Designing a nanobody against an Archaeoglobi molybdopterin dinucleotide-binding domain-containing protein

The target, which may be one domain of the full protein: MFRLTKLLKFEAFIVVARHSEQEKAVIYLNPEFAKKTGIKEGDVVSVTKDERKVNFRVKILDTAPENGGLIPNSIFASYLTDFENFKSFKAYLEIAEGEESKAEDIIKIIMDRK

The starting nanobody: EVQLLESGGGEVQPGGSLRLSCAASGSTSNFDLSSWYRQAPGKQREWVSTILRSGQIIYAESVKGRFTISRDNAKNTLYLQMSSLRAEDTAVYYCARAALIRGSGGQWLSYWGQGTLVTVKP

In silico complex, binder last:
Amino acid sequence: MFRLTKLLKFEAFIVVARHSEQEKAVIYLNPEFAKKTGIKEGDVVSVTKDERKVNFRVKILDTAPENGGLIPNSIFASYLTDFENFKSFKAYLEIAEGEESKAEDIIKIIMDRK
Amino acid sequence: EVQLLESGGGEVQPGGSLRLSCAASGSTSNFDLSSWYRQAPGKQREWVSTILRSGQIIYAESVKGRFTISRDNAKNTLYLQMSSLRAEDTAVYYCARAALIRGSGGQWLSYWGQGTLVTVKP
Repeated sequence: MFRLTKLLKFEAFIVVARHSEQEKAVIYLNPEFAKKTGIKEGDVVSVTKDERKVNFRVKILDTAPENGGLIPNSIFASYLTDFENFKSFKAYLEIAEGEESKAEDIIKIIMDRK
Repeated sequence: EVQLLESGGGEVQPGGSLRLSCAASGSTSNFDLSSWYRQAPGKQREWVSTILRSGQIIYAESVKGRFTISRDNAKNTLYLQMSSLRAEDTAVYYCARAALIRGSGGQWLSYWGQGTLVTVKP
């Protein structure tokens, strides 16, 4: 099935919040945002903040921000916010091919700088 | 110039415990990311655990529940408490720490120690 959503980028408001899942790259989208964008549970999305990009597996959460979603406090959130203590930020989302990012991959990116 | 020095390696029987230390010198060390890696003979270097400046801790699945990463900021020292050691934990263990250069557009300074050998005897 062709999905036009795969061709688009969506601006989203992201909240970083405490959550039981802190080790996997999961983003919780508001159901209205998911419906509007066509992004579905189980999709992988690339979340871009400035020049930093992380792939997340999508889940749905009613209490997430209506115009975006929630990312658990994690290495993924820290990397996207350049290790500042931001509790919220704007980012761009697009459907990604492949699997969600692993914490090891993010750490390797940071440690492999010359 | 920052230098990292690991210590605490040695020989231990299966099921035993060791505590590794990594002292940082020459540093105004407010590291944003502090990690342990290991490299077994004939294998690629593998990530073990990380502690972030925020205090968030992440472990590789192979060591979760057996290893505990911690730090003492006053002593500028990173630790790895290893317990329930197995033969497959035999490796040279490396300390790696990184600091974000504020105002640089996202550049990092990263540092590696020279390693300390842990041998789990059969």

The site combines hydrophobic residues on the target's helices with loops rich in acidic side chains. Binder residues L33, W47 and T50 gather around target I107, while binder L52 and I58 lie against target I75. The binder's CDR3 loop reaches target D82, F83, E84 and I110, and its framework K64 pairs with target E23.

All structures and changes in binding here are computed, and none has been checked by experiment. Residues are numbered sequentially along each chain, not by an antibody scheme. Each candidate carries mutations in the parent, meaning the best binder design so far.

1. Would T50V with L100Y loosen the nanobody's grip on the target? No, the predicted grip stays about the same. Valine, close to threonine in shape, still rests on target I107. In CDR3, tyrosine keeps leucine's contact with target D82 and adds a hydrogen bond to it, while binder L33 and Q56 lose their packing against target M111 and S74, respectively. The parent is unchanged.

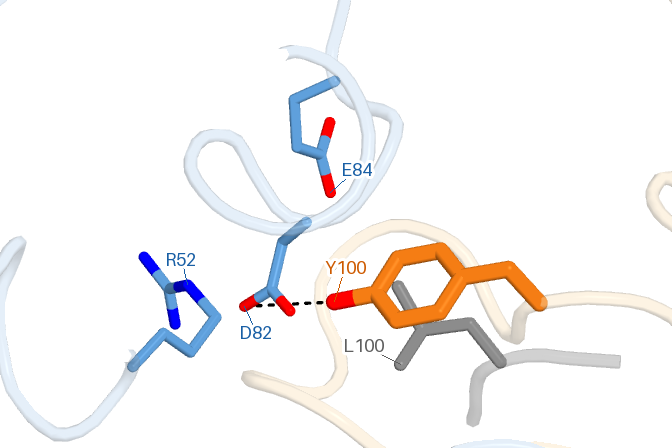
L100Y beside target R52, D82 and E84, with the old side chain gray, the new one orange and target residues blue. Here and below, any dashes link polar atoms that lie close in one sampled model; some don't hold up in repeat predictions, and the text doesn't count them.

2. Does a candidate with W108F and S110D outperform the parent at binding? No, they are predicted to perform alike. The smaller ring covers target F83 and I110 as tryptophan does. Binder S110 only grazes target M111 and R113, whereas aspartate forms a salt bridge with target K114, perhaps worth little in competition with water. Neither mutation is kept.

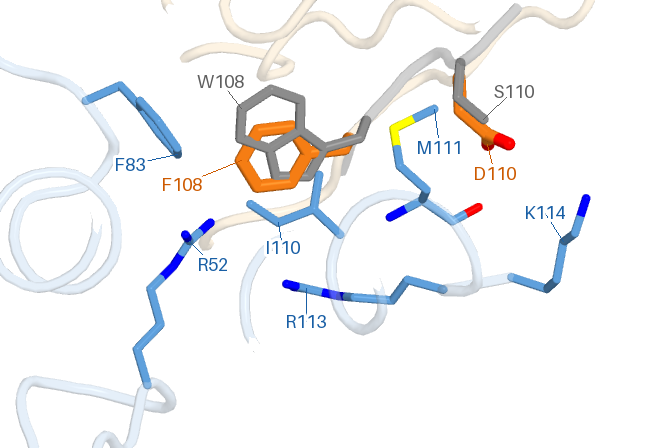
W108F and S110D with target R52, F83, I110, M111, R113 and K114.

3. Is it true that S54N would impair recognition of the target? No, modelled recognition holds steady. This CDR2 serine has no lasting target contact, and the longer asparagine merely brushes target N73. The position seems peripheral, and serine stays.

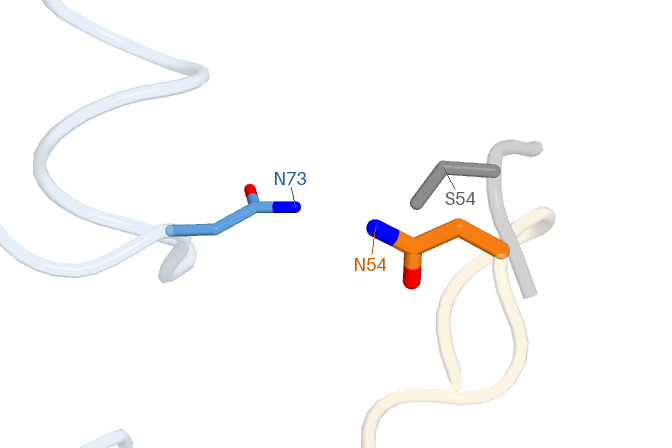
S54N near target N73.

4. Is W108Q affinity-enhancing, affinity-reducing or neutral? Neutral, by prediction. Tryptophan's contact with target F83 goes, but glutamine hydrogen-bonds to the backbone of target I110 and lies along that residue and R113. Binder L33 and L100 now meet target F83, which may compensate for the missing ring. The mutation is not carried forward.

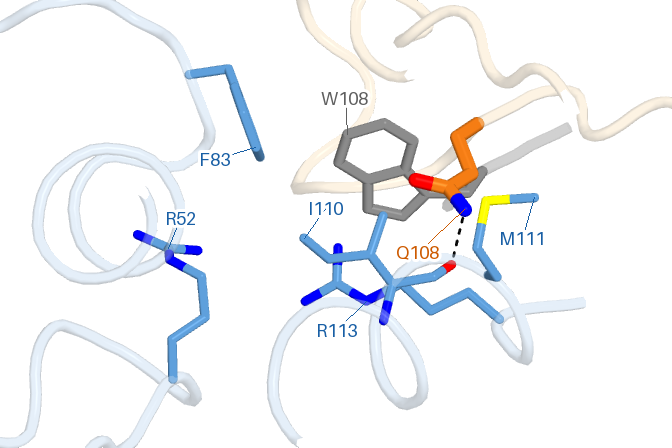
W108Q among target R52, F83, I110, M111 and R113.

5. Do R102S and S110Y make a poorer binder than the parent? No, the candidate is computed to be equivalent. Serine gives up arginine's salt bridge with target E84. Tyrosine replaces a glancing contact with a hydrogen bond to the backbone of target I110 and a surface against target M111, R113 and K114. Loss and gain may cancel, or both may be small. The parent stands.

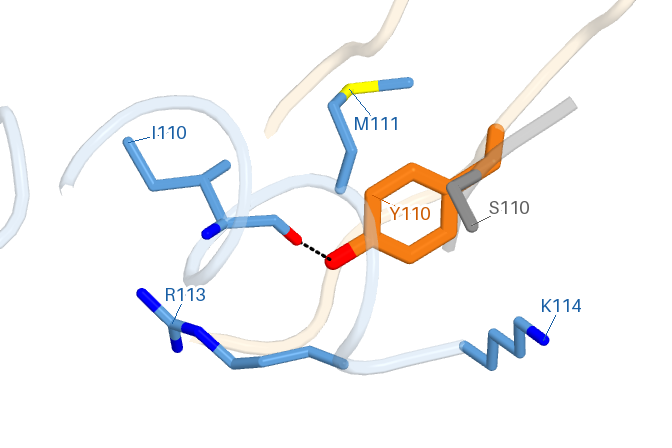
S110Y with target I110, M111, R113 and K114.

6. Is Q56L good or bad for binding? Good, the prediction says. In CDR2, glutamine touches target S74 and hydrogen-bonds to its backbone. Leucine forfeits that bond but settles against both Q22 and S74 of the target. A nonpolar side chain plausibly costs less to pull out of water at this loop surface. This candidate becomes the parent.

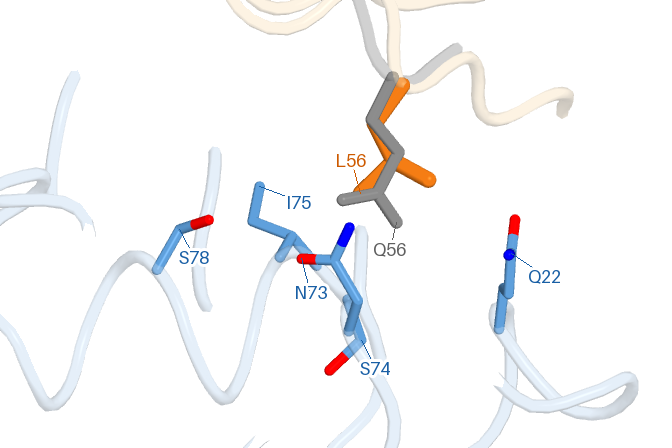
Q56L with target Q22, N73, S74, I75 and S78.

7. If I57L and R102F were made together, would the nanobody lose grip? Yes, its grip is expected to loosen. Binder position 57 goes from no stable contact to skimming target E23. Binder R102 only brushes target F83 and E84 in this parent, and phenylalanine finds no lasting partner. Removing a positive charge near an acidic loop could be the cost, but the mutations are not separated and these faint contacts explain little. Both are dropped.

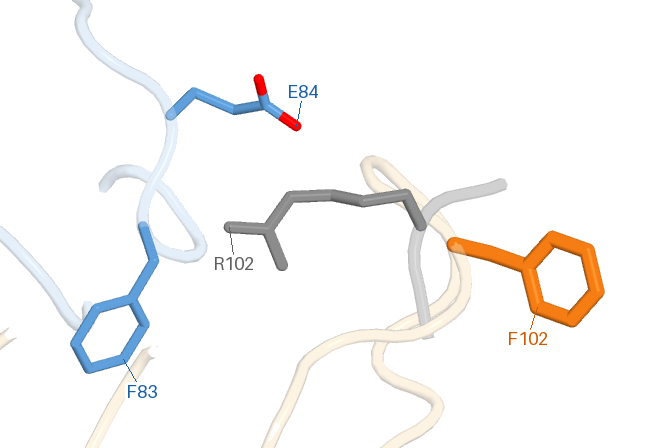
R102F near target F83 and E84.

8. Does I58Y outperform the parent at binding? Yes, by a large predicted margin. Isoleucine at this CDR2 position rests against target I75 and A103. Tyrosine preserves those contacts, reaches target E23, and hydrogen-bonds to the target backbone at Q22 and I75. Its rigid ring probably covers the hydrophobic surface while holding the hydroxyl where backbone groups can meet it. Y58 joins L56 in the parent.

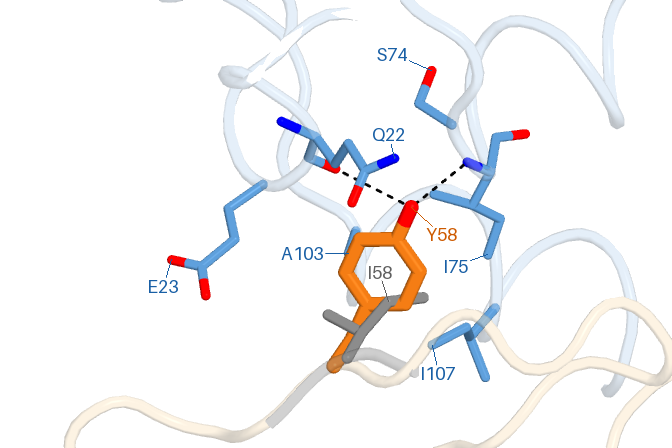
I58Y with target Q22, E23, S74, I75, A103 and I107.

9. Would it be true to say that Y58W impairs recognition? True, predicted recognition suffers greatly. Where tyrosine bonds to the backbone of target Q22 and I75, the tryptophan candidate cannot be placed reliably, so its contacts are unknown. Extra bulk and the missing hydroxyl are plausible causes. Tyrosine stays.

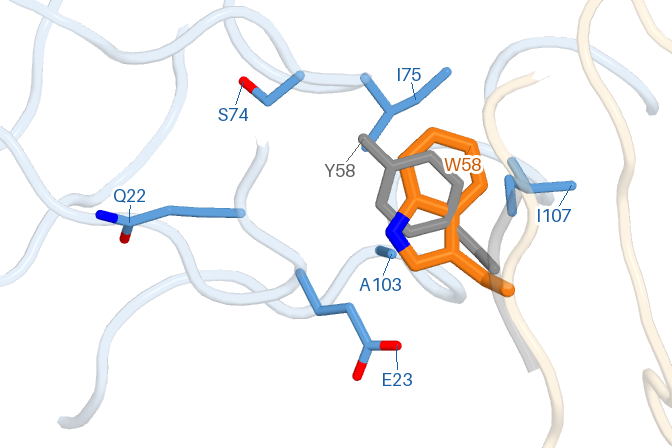
Y58W with target Q22, E23, S74, I75, A103 and I107.

10. Where does T50L with Y58A belong: affinity-enhancing, affinity-reducing or neutral? It is computed to be strongly affinity-reducing. Leucine retains threonine's contact with target I107 and adds target I75. Alanine touches only target E23, surrendering tyrosine's hydrogen bonds and its hold on target I75 and A103. That loss is the likelier cause, though leucine may contribute, and new contacts elsewhere do not rescue the candidate. The parent remains.

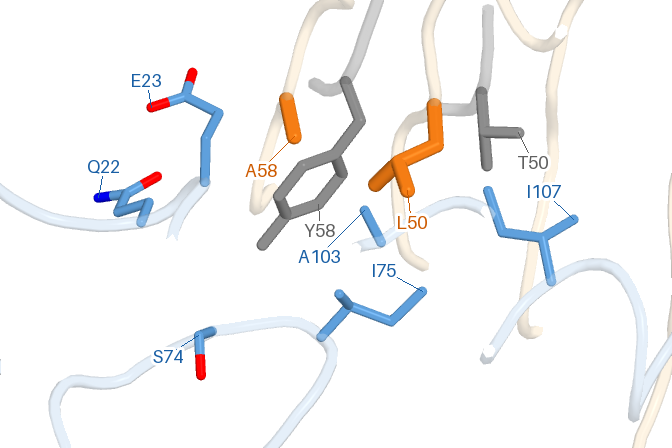
Y58A and T50L with target Q22, E23, S74, I75, A103 and I107.

11. Is a candidate carrying T50D and L52Q a poorer binder than the parent? Yes, far poorer in the prediction. Aspartate still sits against target I107, and glutamine keeps leucine's contact with target I75 while reaching target F83. Contacts persist, but a charge and an amide now face hydrophobic side chains, probably shedding water without finding polar partners. Binder W112 also leaves target M111. Neither mutation can be blamed alone, and neither is kept.

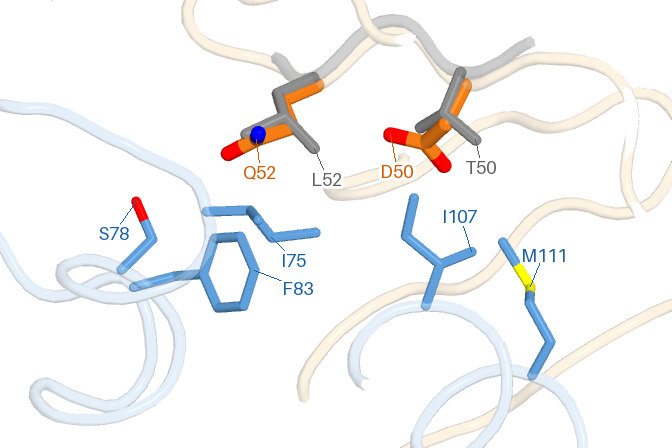
L52Q and T50D with target I75, S78, F83, I107 and M111.

12. And L56R, good or bad for binding? Bad, as modelled. In the current parent, leucine lies against target N73 and S74. Arginine stays on target S74 and hydrogen-bonds to target Q22, but lets go of N73. Both glutamine and arginine offer a hydrogen bond here and both trail leucine, suggesting that this surface prefers nonpolar cover. Leucine is retained.

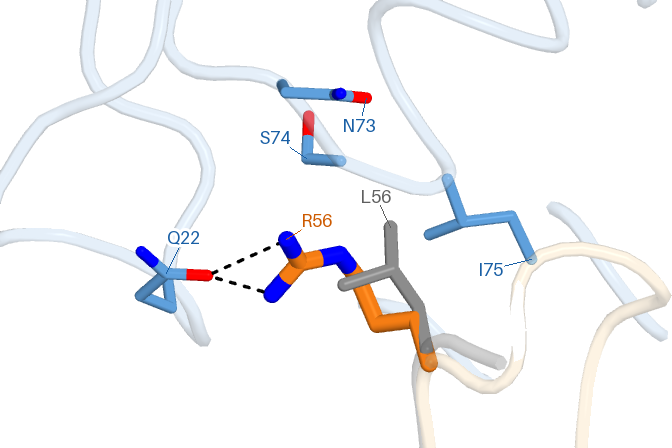
L56R with target Q22, N73, S74 and I75.

13. Would L52Y cost the nanobody some grip? Yes, the computed grip loosens. Leucine leans on target I75, whereas tyrosine lies against target S78 and F83 and hydrogen-bonds to that serine. Binder L33 also loses touch with target I107. The new bond apparently does not repay the lost hydrophobic contacts, so the parent keeps L52.

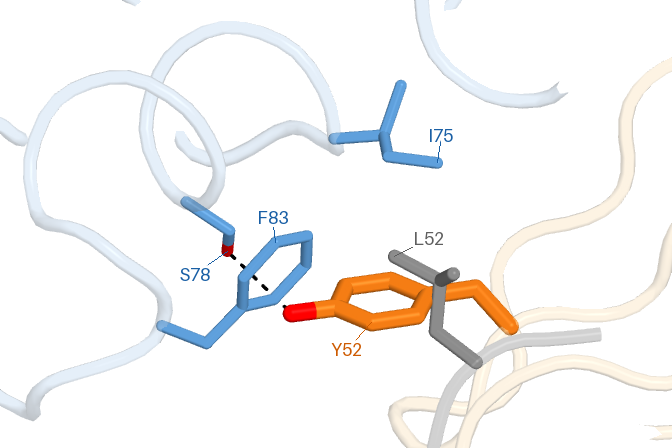
L52Y with target I75, S78 and F83.

14. Does L100M bind better than the parent? No, the two are expected to perform alike. Methionine sits against target D82 just as leucine does. Exchanging nonpolar side chains of similar size seems to offer that acidic residue nothing new, and the mutation is left behind.

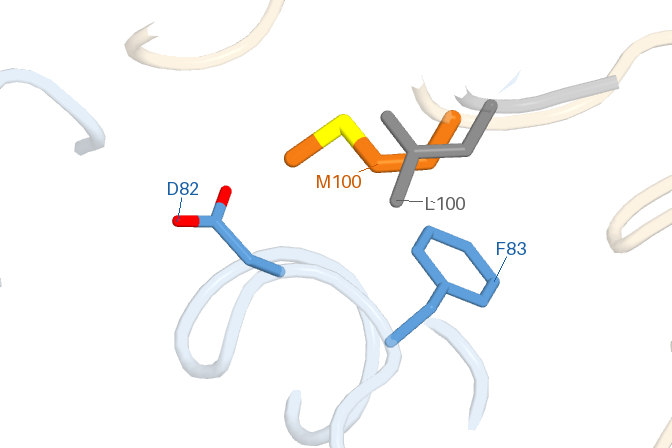
L100M beside target D82 and F83.

15. G106W would impair recognition of the target: true or not? Not true; predicted recognition is about unchanged. Glycine in CDR3 scarcely reaches target D82, while tryptophan makes fuller contact, and binder R102 comes to rest on target E84. A large ring may gain little by covering a charged loop. Glycine remains.

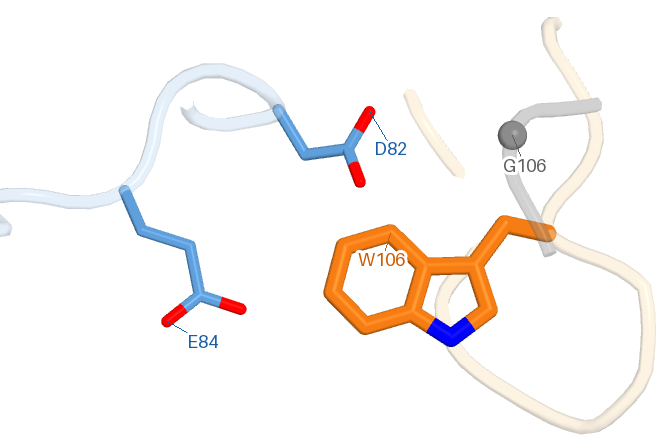
G106W beside target D82 and E84.

16. Should S35A count as enhancing affinity, reducing it, or neutral? Neutral, as computed. This CDR1 serine makes only faint contact with target I107, and alanine makes none that lasts. The hydroxyl appears to contribute little, and the parent stays as it is.

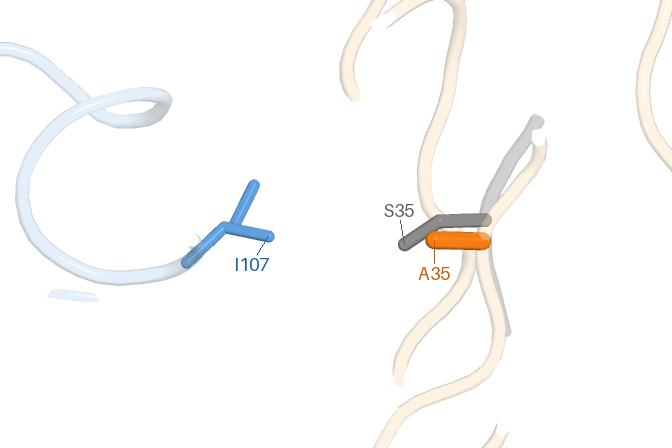
S35A near target I107.

17. Is Y58M a poorer binder than the parent? Yes, it is predicted to be much poorer. Methionine touches target I75 and I107, but lacks tyrosine's hydrogen bonds to the backbone of target Q22 and I75 and its contacts with target E23 and A103. As with isoleucine, hydrophobic contact alone seems unable to match a ring bearing a hydroxyl. Y58 is retained.

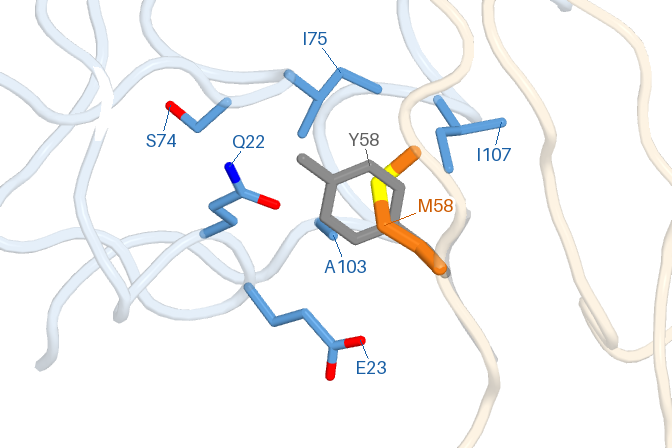
Y58M with target Q22, E23, S74, I75, A103 and I107.

18. Are D32N and W108V together good or bad for binding? Good, according to the prediction. In CDR1, aspartate has no stable contact, while neutral asparagine rests on target F83. Valine gives up tryptophan's place on target F83 and I110 and meets target R113. Binder L33 and L100 close on target F83, and binder R102 hydrogen-bonds to the backbone of target D82. Less bulk and less negative charge may let the binder settle against this acidic loop, but neither mutation can take the credit alone. Both are carried forward.

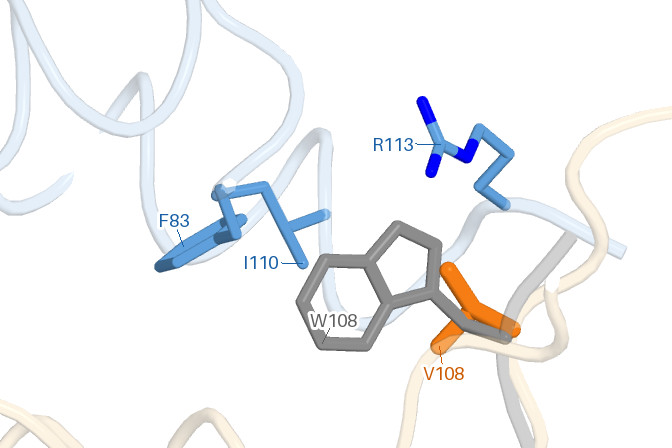
W108V with target F83, I110 and R113.

The best design overall carries D32N, Q56L, I58Y and W108V. It is predicted to bind far better than the starting nanobody, and its interface is modelled with confidence.

Its sequence: EVQLLESGGGEVQPGGSLRLSCAASGSTSNFNLSSWYRQAPGKQREWVSTILRSGLIYYAESVKGRFTISRDNAKNTLYLQMSSLRAEDTAVYYCARAALIRGSGGQVLSYWGQGTLVTVKP

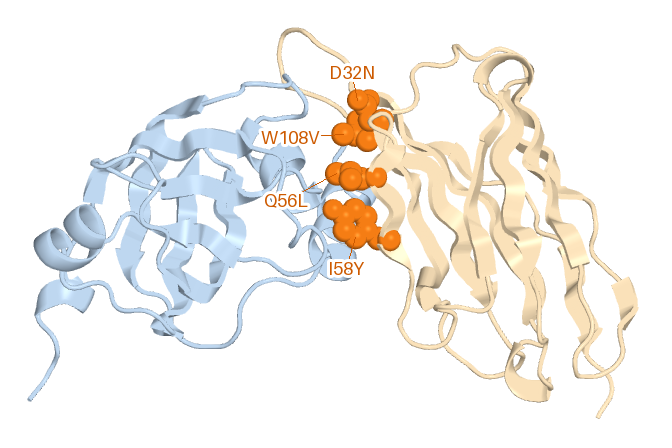
The whole final complex, with the target pale blue, the binder pale orange and the side chains that differ from the start as orange spheres.

What, then, does this target want from a binder? Above all, the predictions favor tyrosine at binder position 58, covering target I75 and A103 while bonding to the target backbone at Q22 and I75. Nearby they favor leucine at 56, against the target loop around S74, and leucine at 52, against target I75. Binder L33, W47 and T50 cover target I107, and binder K64 pairs with target E23, although none of these is varied alone.

Around target D82, F83 and E84, the predictions favor neutral N32 combined with compact V108, in a binder whose R102 forms salt bridges with the acidic residues. Binder positions 35, 54, 100, 106 and 110 tolerate the replacements tried, with no clear predicted gain. The predictions argue against replacing Y58, putting arginine at 56 or tyrosine at 52, combining I57L with R102F, and setting charged and polar side chains together at 50 and 52, where they face the target's hydrophobic helices.